# Mutating a minibinder against a Marinobacter polyhydroxyalkanoic acid system protein

The site posed a problem of mixed chemistry: a binder had to cover leucine, isoleucine and methionine side chains spread across helices and strands, while accommodating arginines and acidic residues among them. The target was a polyhydroxyalkanoic acid system protein from Marinobacter, possibly a single domain of it. The 77-residue starting minibinder laid its first helix along this surface, with further contacts from a loop and a second helix.

Target sequence: MSIIDIHRTHTLDKQHAREAAETLAADLSSRFAVTYAWEGDVMKIKRSGVQGQLTINHGDLHVYLELGLMLRPMKGRIAQEIESQLDQIIRV

Starting binder: HNHHLMLKLLEILAQILAYMIINFILIIIAAALAKSGGGKKARKALRKLRKRYDDKIEELEEEAEELAEELEEEEEQ

Folding the sequences together gives this model.
């Protein structure tokens, strides 16, 4: 089992983040065949071969992914891409 | 030869799945930033991310389709 566990500090508003996620997640879920559900402030994410959690709290952003067998060789690429793009996105 | 093509197809499908997950996560985060007062810069970043990952996924899907057609042709022979 391969784990990606990324934390970043941010200035996101949790309420606006929830609203943005609700606006886009249904469209992205349909396009990419990803199932999502909210458990409190955590978005649980599931698709064949991967499951994860996206947590957007005040001051803290947490991306947690468990990679199945199909994605294990991609762990480094996935983690690097997410970290790189998060750093660019969080910059204002 | 079928085994080789199948392994290549599985690798490409894994890449597609990887970029779909990355795209889902990053677009949601970028949209949240844009809505939280990130302004024009955050919306620009969101558009760039959506295009970059959409283009990459489309490229991989085309490659996967070509390999799947090769597999079907070999199975018919």
């Amino acid at each position: 089992m391969s784990i990606i566990d990324i934390h970043r500090t941010h200035t996101l508003d949790k309420q606006h983040a929830r609203e943005a996620a609700e606006t886009l997640a249904a469209d992205l879920s349909s396009r990419f065949a990803v199932t999502y559900a909210w458990e409190g402030d955590v978005m649980k994410i599931k698709r064949s071969g991967v499951q994860g959690q996206l947590t957007i709290n005040h001051g803290d952003l947490h991306v947690y992914l468990e990679l199945g067998l199909m994605l294990r060789p991609m762990k480094g690429r996935i983690a690097q891409e997410i970290e790189s793009q998060l750093d660019q996105i969080i910059r204002v | 030869h079928n085994h080789h093509l199948m392994l290549k197809l599985l690798e490409i499908l894994a890449q597609i799945l990887a970029y779909m997950i990355i795209n889902f996560i990053l677009i949601i985060i970028a949209a949240a930033l844009a809505k939280s007062g990130g302004g024009k810069k955050a919306r620009k970043a969101l558009r760039k991310l959506r295009k970059r990952y959409d283009d990459k996924i489309e490229e991989l899907e085309e490659e996967a389709e070509e390999l799947a057609e090769e597999l079907e042709e070999e199975e018919e022979q």

All structures and outcomes here were computed, and no affinity was measured. Each mutant was built on and compared with the current lead, initially the starting binder. Residues belong to the binder unless marked as the target's.

## L17Y/K35Q

L17 lay against target R47 and L71, while K35 touched target H16 and A20 and made a backbone hydrogen bond to the former. The L17Y/K35Q variant was predicted to engage the target about as strongly as the current lead did, and was not kept. Y17 still met target R47 but traded L71 for M70, and Q35 lost target H16. Neither original side chain appeared essential.

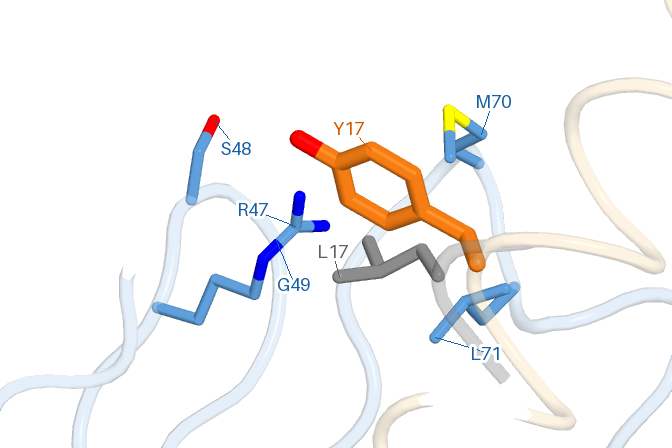
L17Y near target R47, M70 and L71, with the old side chain gray, the new one orange and target residues blue. In every panel, a dashed line is a polar contact in that particular model; the text goes by what most predictions agree on, which may be fewer bonds.

## L13F/A32V/L33E/L49M

L13 grazed target M70, and A32 touched target A17. L33 contacted target L12, I89 and I90, and L49 met target Q85 and I89. This variant showed essentially unchanged predicted binding and was set aside. V32 added target L12 and I56, but F13 made no lasting contact, E33 lost target I90 and M49 lost target Q85. Gains and losses may have cancelled.

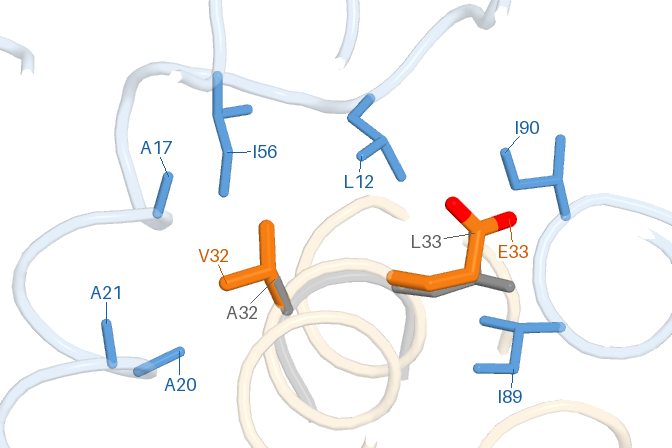
A32V and L33E with target L12, A17, I56, I89 and I90.

## R52N

R52, in the second helix, formed a salt bridge with target E81. Once R52N was introduced, the modelled interaction persisted at about the same strength, and the lead stayed. N52 had no stable target contact, so the bridge probably contributed little, as is common when water competes for both charges.

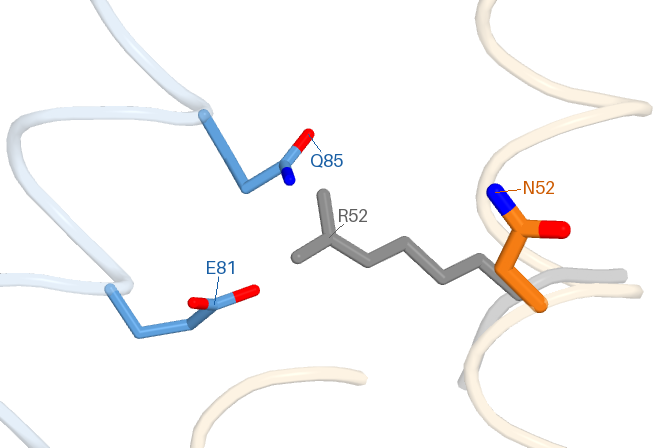
R52N beside target E81 and Q85.

## A14L/A18V/L26P/L33A

A14 touched target M70, and A18 met target M74 and I78. L26 rested on target Q85, L86 and I89, and L33 on target L12, I89 and I90. The mutant was predicted to engage the target far less strongly than the current lead did and was dropped. It could not be placed reliably on the target. Proline lacks a backbone NH and may have disrupted the first helix at position 26, though the other mutations could also have contributed.

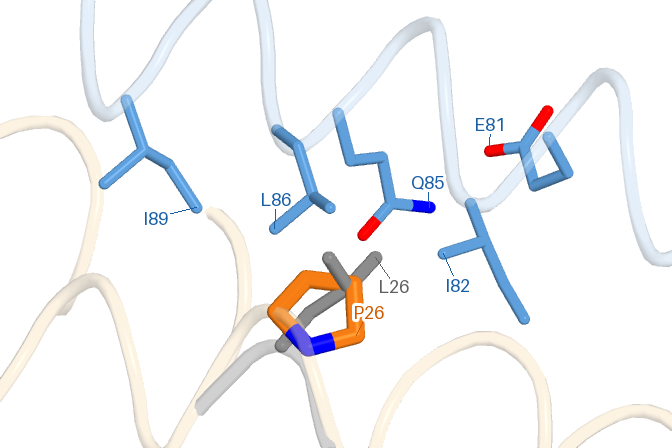
L26P with target I82, Q85, L86 and I89.

## Y19K/I25S/L26I/A31P

Y19 brushed target R77, I25 covered target strand residues V63 and L65, L26 met target Q85, L86 and I89, and A31 touched target L24. This variant showed much poorer predicted binding and was discarded. No trustworthy bound model emerged. A small polar serine facing nonpolar strands and a proline within the helix were both plausible causes.

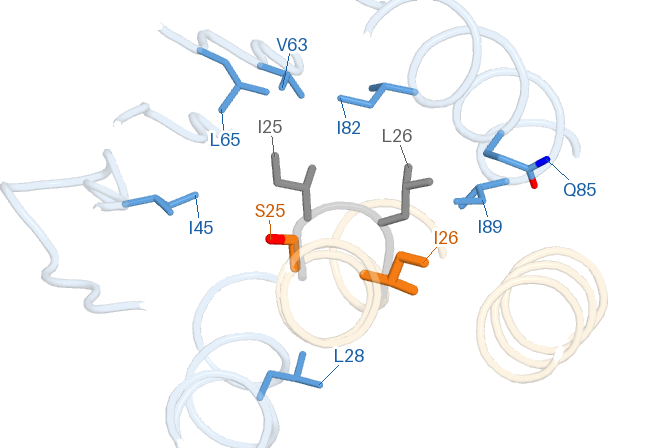
L26I and I25S, with the variant laid onto the earlier design's pose, near target V63, L65, I82 and I89.

## I22N

I22 packed against I78, E81 and I82 on a target helix. With I22N, the predicted interaction weakened, and the mutation was rejected. The binding position became uncertain. Since nothing else had changed, position 22 probably needed a nonpolar side chain: an amide would pay to shed water and find no hydrogen-bond partner in the isoleucine side chains.

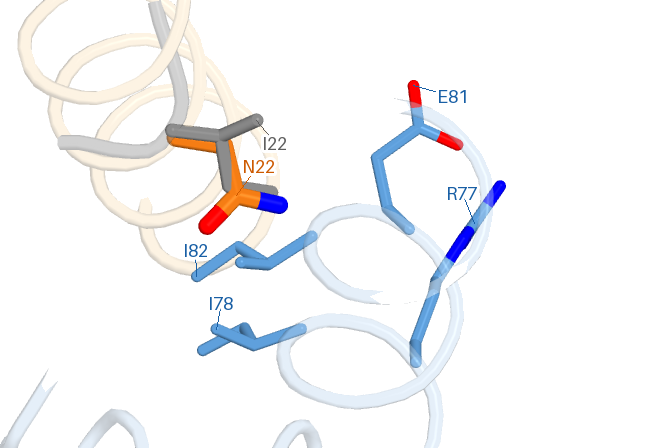
I22N beside target I78, E81 and I82.

## A18R/M20A/F24N/D54N

A18 faced target M74 and I78, M20 touched target F32, and D54 paired with target R31. F24 nestled among target A25, L28, V34, Y36, M43 and I45. The variant was expected to engage the target much less strongly than the current lead did and went no further. It had no dependable bound arrangement. Emptying the pocket around F24 was a likely cause, as was forcing arginine into the space of A18.

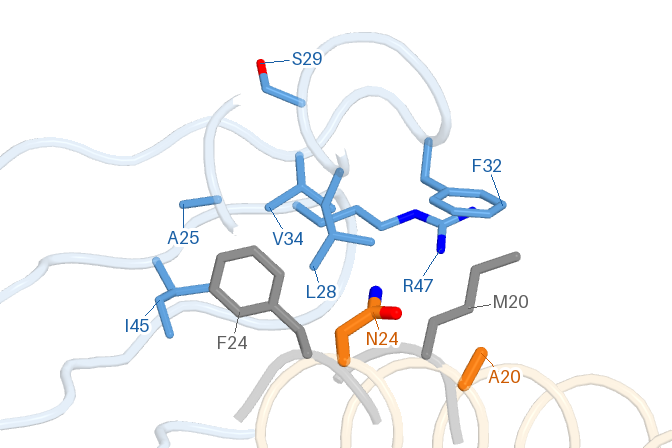
F24N and M20A with target A25, L28, F32, V34 and I45.

## L17T/K35P

L17 packed on target R47 and L71, and loop residue K35 on target H16 and A20. The L17T/K35P variant showed better predicted binding and became the current lead. T17 kept both neighbours, added target M70 and hydrogen-bonded to target R47, while P35 had no persistent target contact. A short hydroxyl side chain may have suited this partly polar spot, where tyrosine had made no such bond. Proline may also have stiffened the loop, and the two effects were not separated.

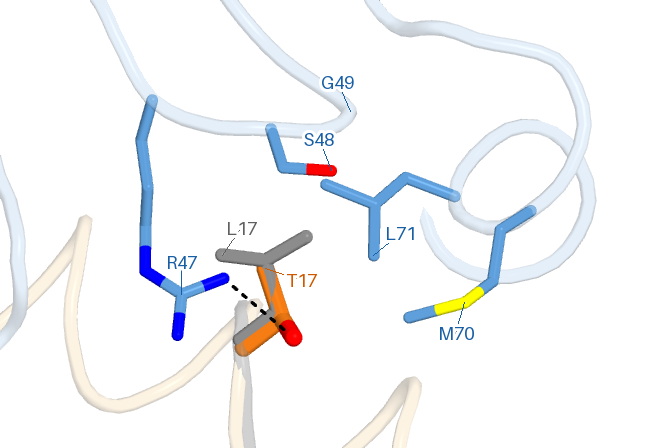
L17T with target R47, M70 and L71.

## I28M/A30K/A32I/L49K

In the current lead, I28 contacted target A25, M43 and L54, A30 met target I89, and A32 met target I56. L49 only skimmed target Q85 and I89. Once these mutations were introduced, the modelled interaction weakened sharply, and none was kept. M28 moved from target M43 and L54 toward A21, L24 and L28, and K30 put a charged residue against target I89. Q15 lost a hydrogen bond to target R77. I32 gained contacts and K49 met target Q85, but the added bulk may have unseated the helix.

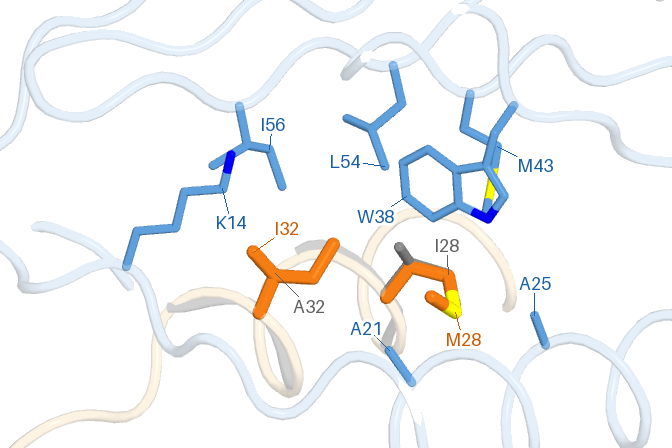
I28M and A32I with target K14, A21, A25, M43, L54 and I56.

## M20E

M20 leaned on target F32. The M20E variant was predicted to engage the target about as strongly as the current lead did, so the lead was unchanged. E20 held that contact and formed a salt bridge with target R47, while L26 lost target I89. The cost of desolvating the charges may have offset the new pairing.

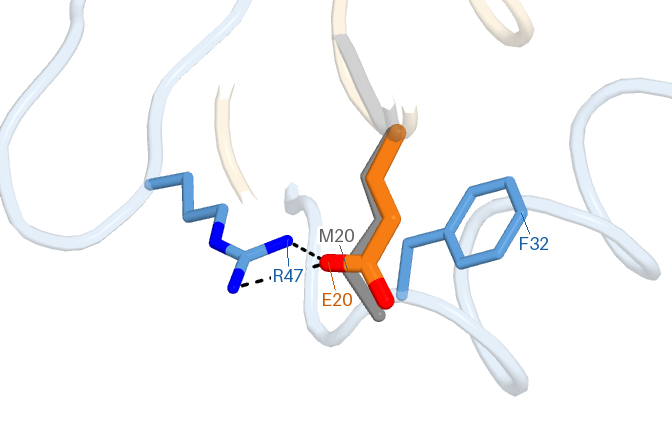
M20E with target F32 and R47.

## Y53W

Y53 both packed against and hydrogen-bonded to target E81. The Y53W variant showed poorer predicted binding and was not retained. W53 left that glutamate and scarcely reached target Q85, and the bond from Q15 to target R77 also disappeared. Tyrosine's hydroxyl probably reached the carboxylate in a way that the indole could not.

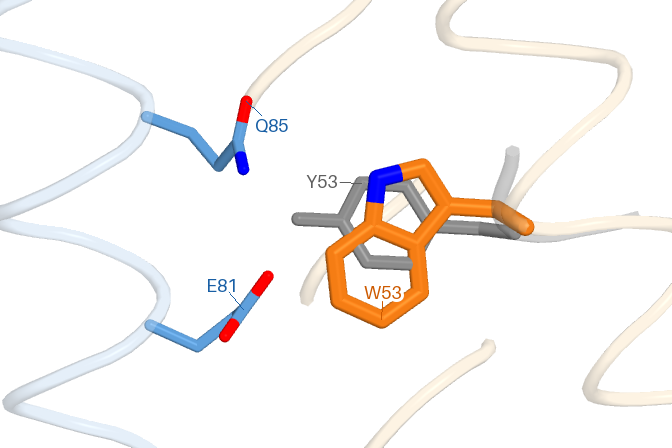
Y53W near target E81 and Q85.

## M20F/N23Y/I28Y/I57F

M20, N23 and I57 all touched target F32, while I28 sat on target A25, M43 and L54. With these aromatics introduced, the computed interaction weakened, and the mutant was dropped. F20 added target R47 and Y28 reached target W38 and I56, but Y23 hardly met target F32 and F57 lost it. The salt bridge from R50 to target D27 also broke. The larger rings may have fitted less well despite reaching new neighbours.

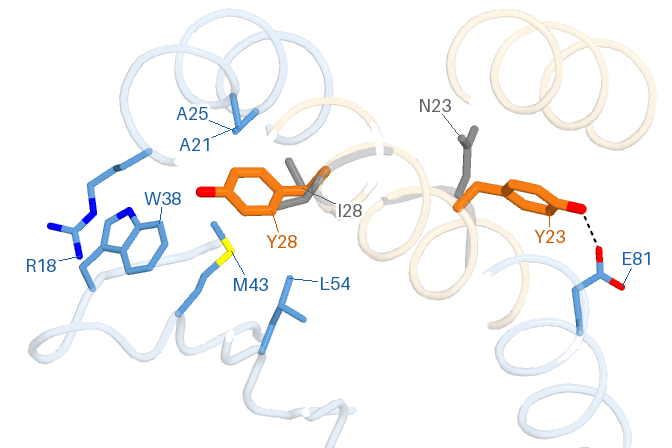
I28Y and N23Y with target A21, A25, W38, M43 and L54.

## Q15F/L33V

Q15 packed on target M74 and hydrogen-bonded to target R77, and L33 contacted target H10, L12 and I56. The variant was predicted to engage the target less strongly than the current lead did and was rejected. F15 touched both of its former neighbours without the hydrogen bond, and the shorter V33 reached only target L12. Either loss could have accounted for the decline.

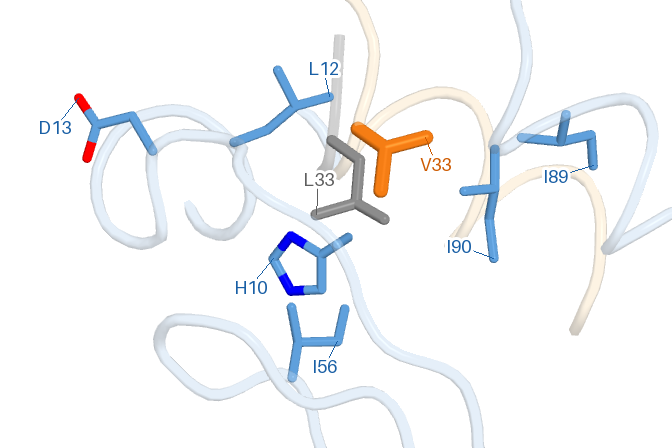
L33V with target H10, L12 and I56.

## F24W/A31P

F24 filled the pocket lined by target A25, L28, S29, V34, Y36, M43 and I45, and A31 now touched target A21. This variant showed far poorer predicted binding and was discarded. The complex could not be modelled with confidence. Tryptophan may have overfilled the pocket, but A31P had appeared in an earlier sharp decline and could itself have distorted the helix.

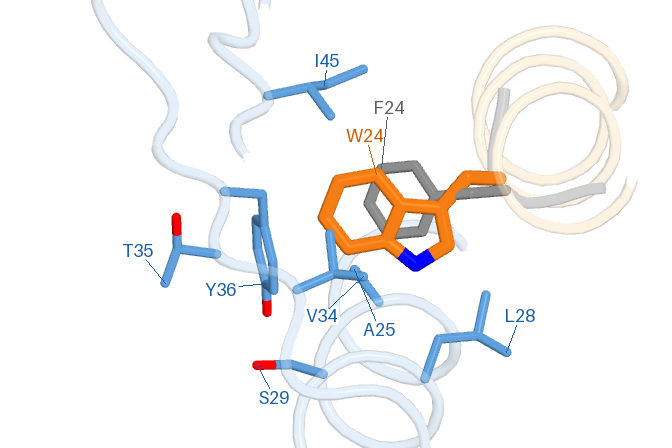
F24W among target A25, L28, S29, V34, Y36 and I45.

## N23M

N23 rested its polar side chain against target F32. Once N23M was introduced, the predicted interaction strengthened, and this mutant became the current lead. M23 met the same residue, and contacts elsewhere shifted only a little, including A18 settling on target M74. A flexible nonpolar chain probably suited the ring better than an amide did, and may have adapted more easily than the tyrosine tried earlier. Methionine also favors helices more than asparagine does.

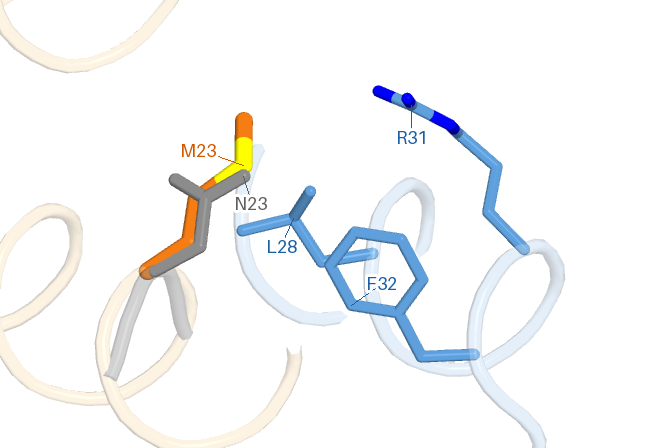
N23M beside target L28, R31 and F32.

## A14P/A31R/R50F/D54K

A14 lightly touched target M70, L71 and M74, and A31 sat against target A21. R50 grazed target L24, and D54 formed a salt bridge with target R31. The mutant was expected to engage the target less strongly than the current lead did and was not kept. P14 met target M70, R31 shifted to target A20, and neither F50 nor K54 held a contact. Charge reversal at 54, crowding at 31 or proline in the helix could each have contributed.

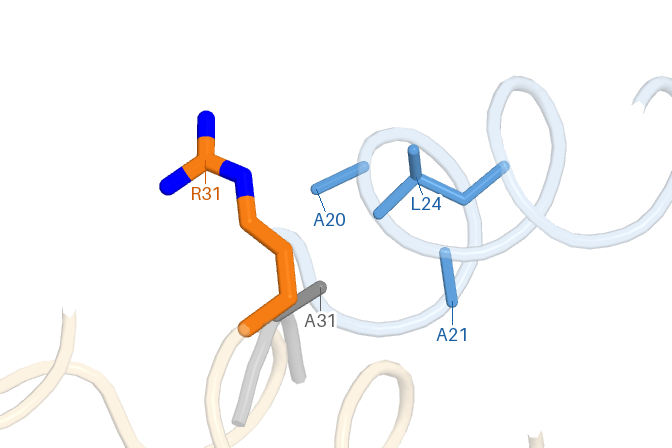
A31R near target A20, A21 and L24.

## M20E/I28V/I29T/S36P

M20 touched target F32, I28 met target A25, M43 and L54, and I29 met target L54, L61 and L86. Loop residue S36 had no regular partner. This variant showed better predicted binding and became the current lead. E20 again bridged to target R47, V28 kept the same neighbours, T29 lost target L54, and P36 brushed target Q15. M23 gained target L28. M20E alone had been neutral in an earlier lead, so closer seating through smaller side chains, or a stiffer loop, may have mattered. The contacts did not settle which.

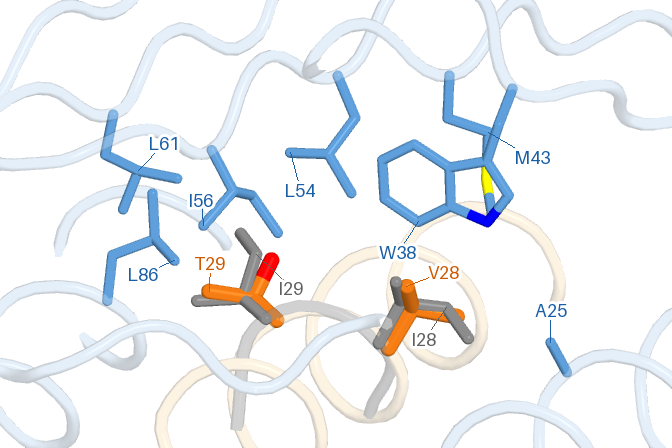
I28V and I29T with target A25, M43, L54, L61 and L86.

## Y19R/E20T/R52T/I57W

Y19 skimmed target R77, E20 paired with target R47, and R52 paired with target E81. E20 and I57 both touched target F32. With these mutations, the modelled interaction weakened greatly, and the lead stayed. T20 and W57 still met target F32, but R19 and T52 made no lasting contact, and Q15 lost its bond to target R77. Both salt bridges were gone, though each had seemed dispensable before. Combined losses, or repulsion between R19 and target R77, may have been responsible.

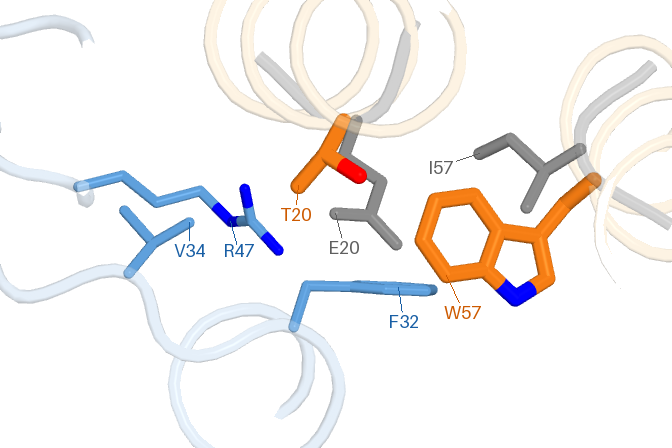
E20T and I57W with target F32, V34 and R47.

## L13K/K41A

Neither L13 in the first helix nor K41 in the second had a consistent target contact. The variant was predicted to engage the target about as strongly as the current lead did and was not adopted. K13 and A41 also stayed clear of the target, which probably explained the tolerance.

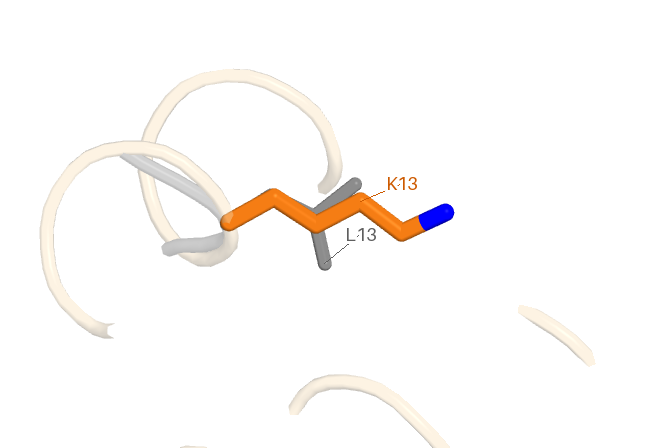
L13K, with no target residue close enough to be drawn.

## What the predictions favored

The best design carried L17T/M20E/N23M/I28V/I29T/K35P/S36P. Its predicted binding was far better than that of the starting binder, and its interface was modelled with confidence.

Final binder: HNHHLMLKLLEILAQITAYEIIMFILIVTAAALAPPGGGKKARKALRKLRKRYDDKIEELEEEAEELAEELEEEEEQ

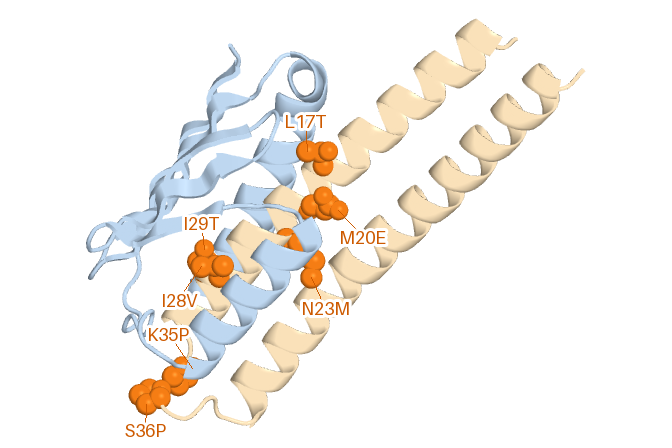
The whole final complex, with the target pale blue, the binder pale orange and side chains that differ from the start as orange spheres.

The predictions favored an unbroken first helix with a nonpolar face. F24 occupied the pocket around target L28, Y36 and I45, with I21, I25 and L26 covering neighbouring surface. Single mutations supported isoleucine at 22, against target I78 and I82, and methionine at 23, against target F32. The best design had compact valine and threonine at 28 and 29 and retained alanine at 18, 30 and 31, although these choices were tested only in combinations.

Around that face, the models favored polar groups with a partner in reach: Q15 with target R77, T17 and E20 with target R47, and Y53 with target E81. The salt bridges tested singly made little predicted difference. Prolines at loop positions 35 and 36 accompanied predicted gains, whereas every mutant with a new proline in the first helix declined. Other things the predictions argued against were asparagine at 22, tryptophan at 53 and, less certainly, polar replacements at 24 or 25 and added bulk at 24, 28 or 31.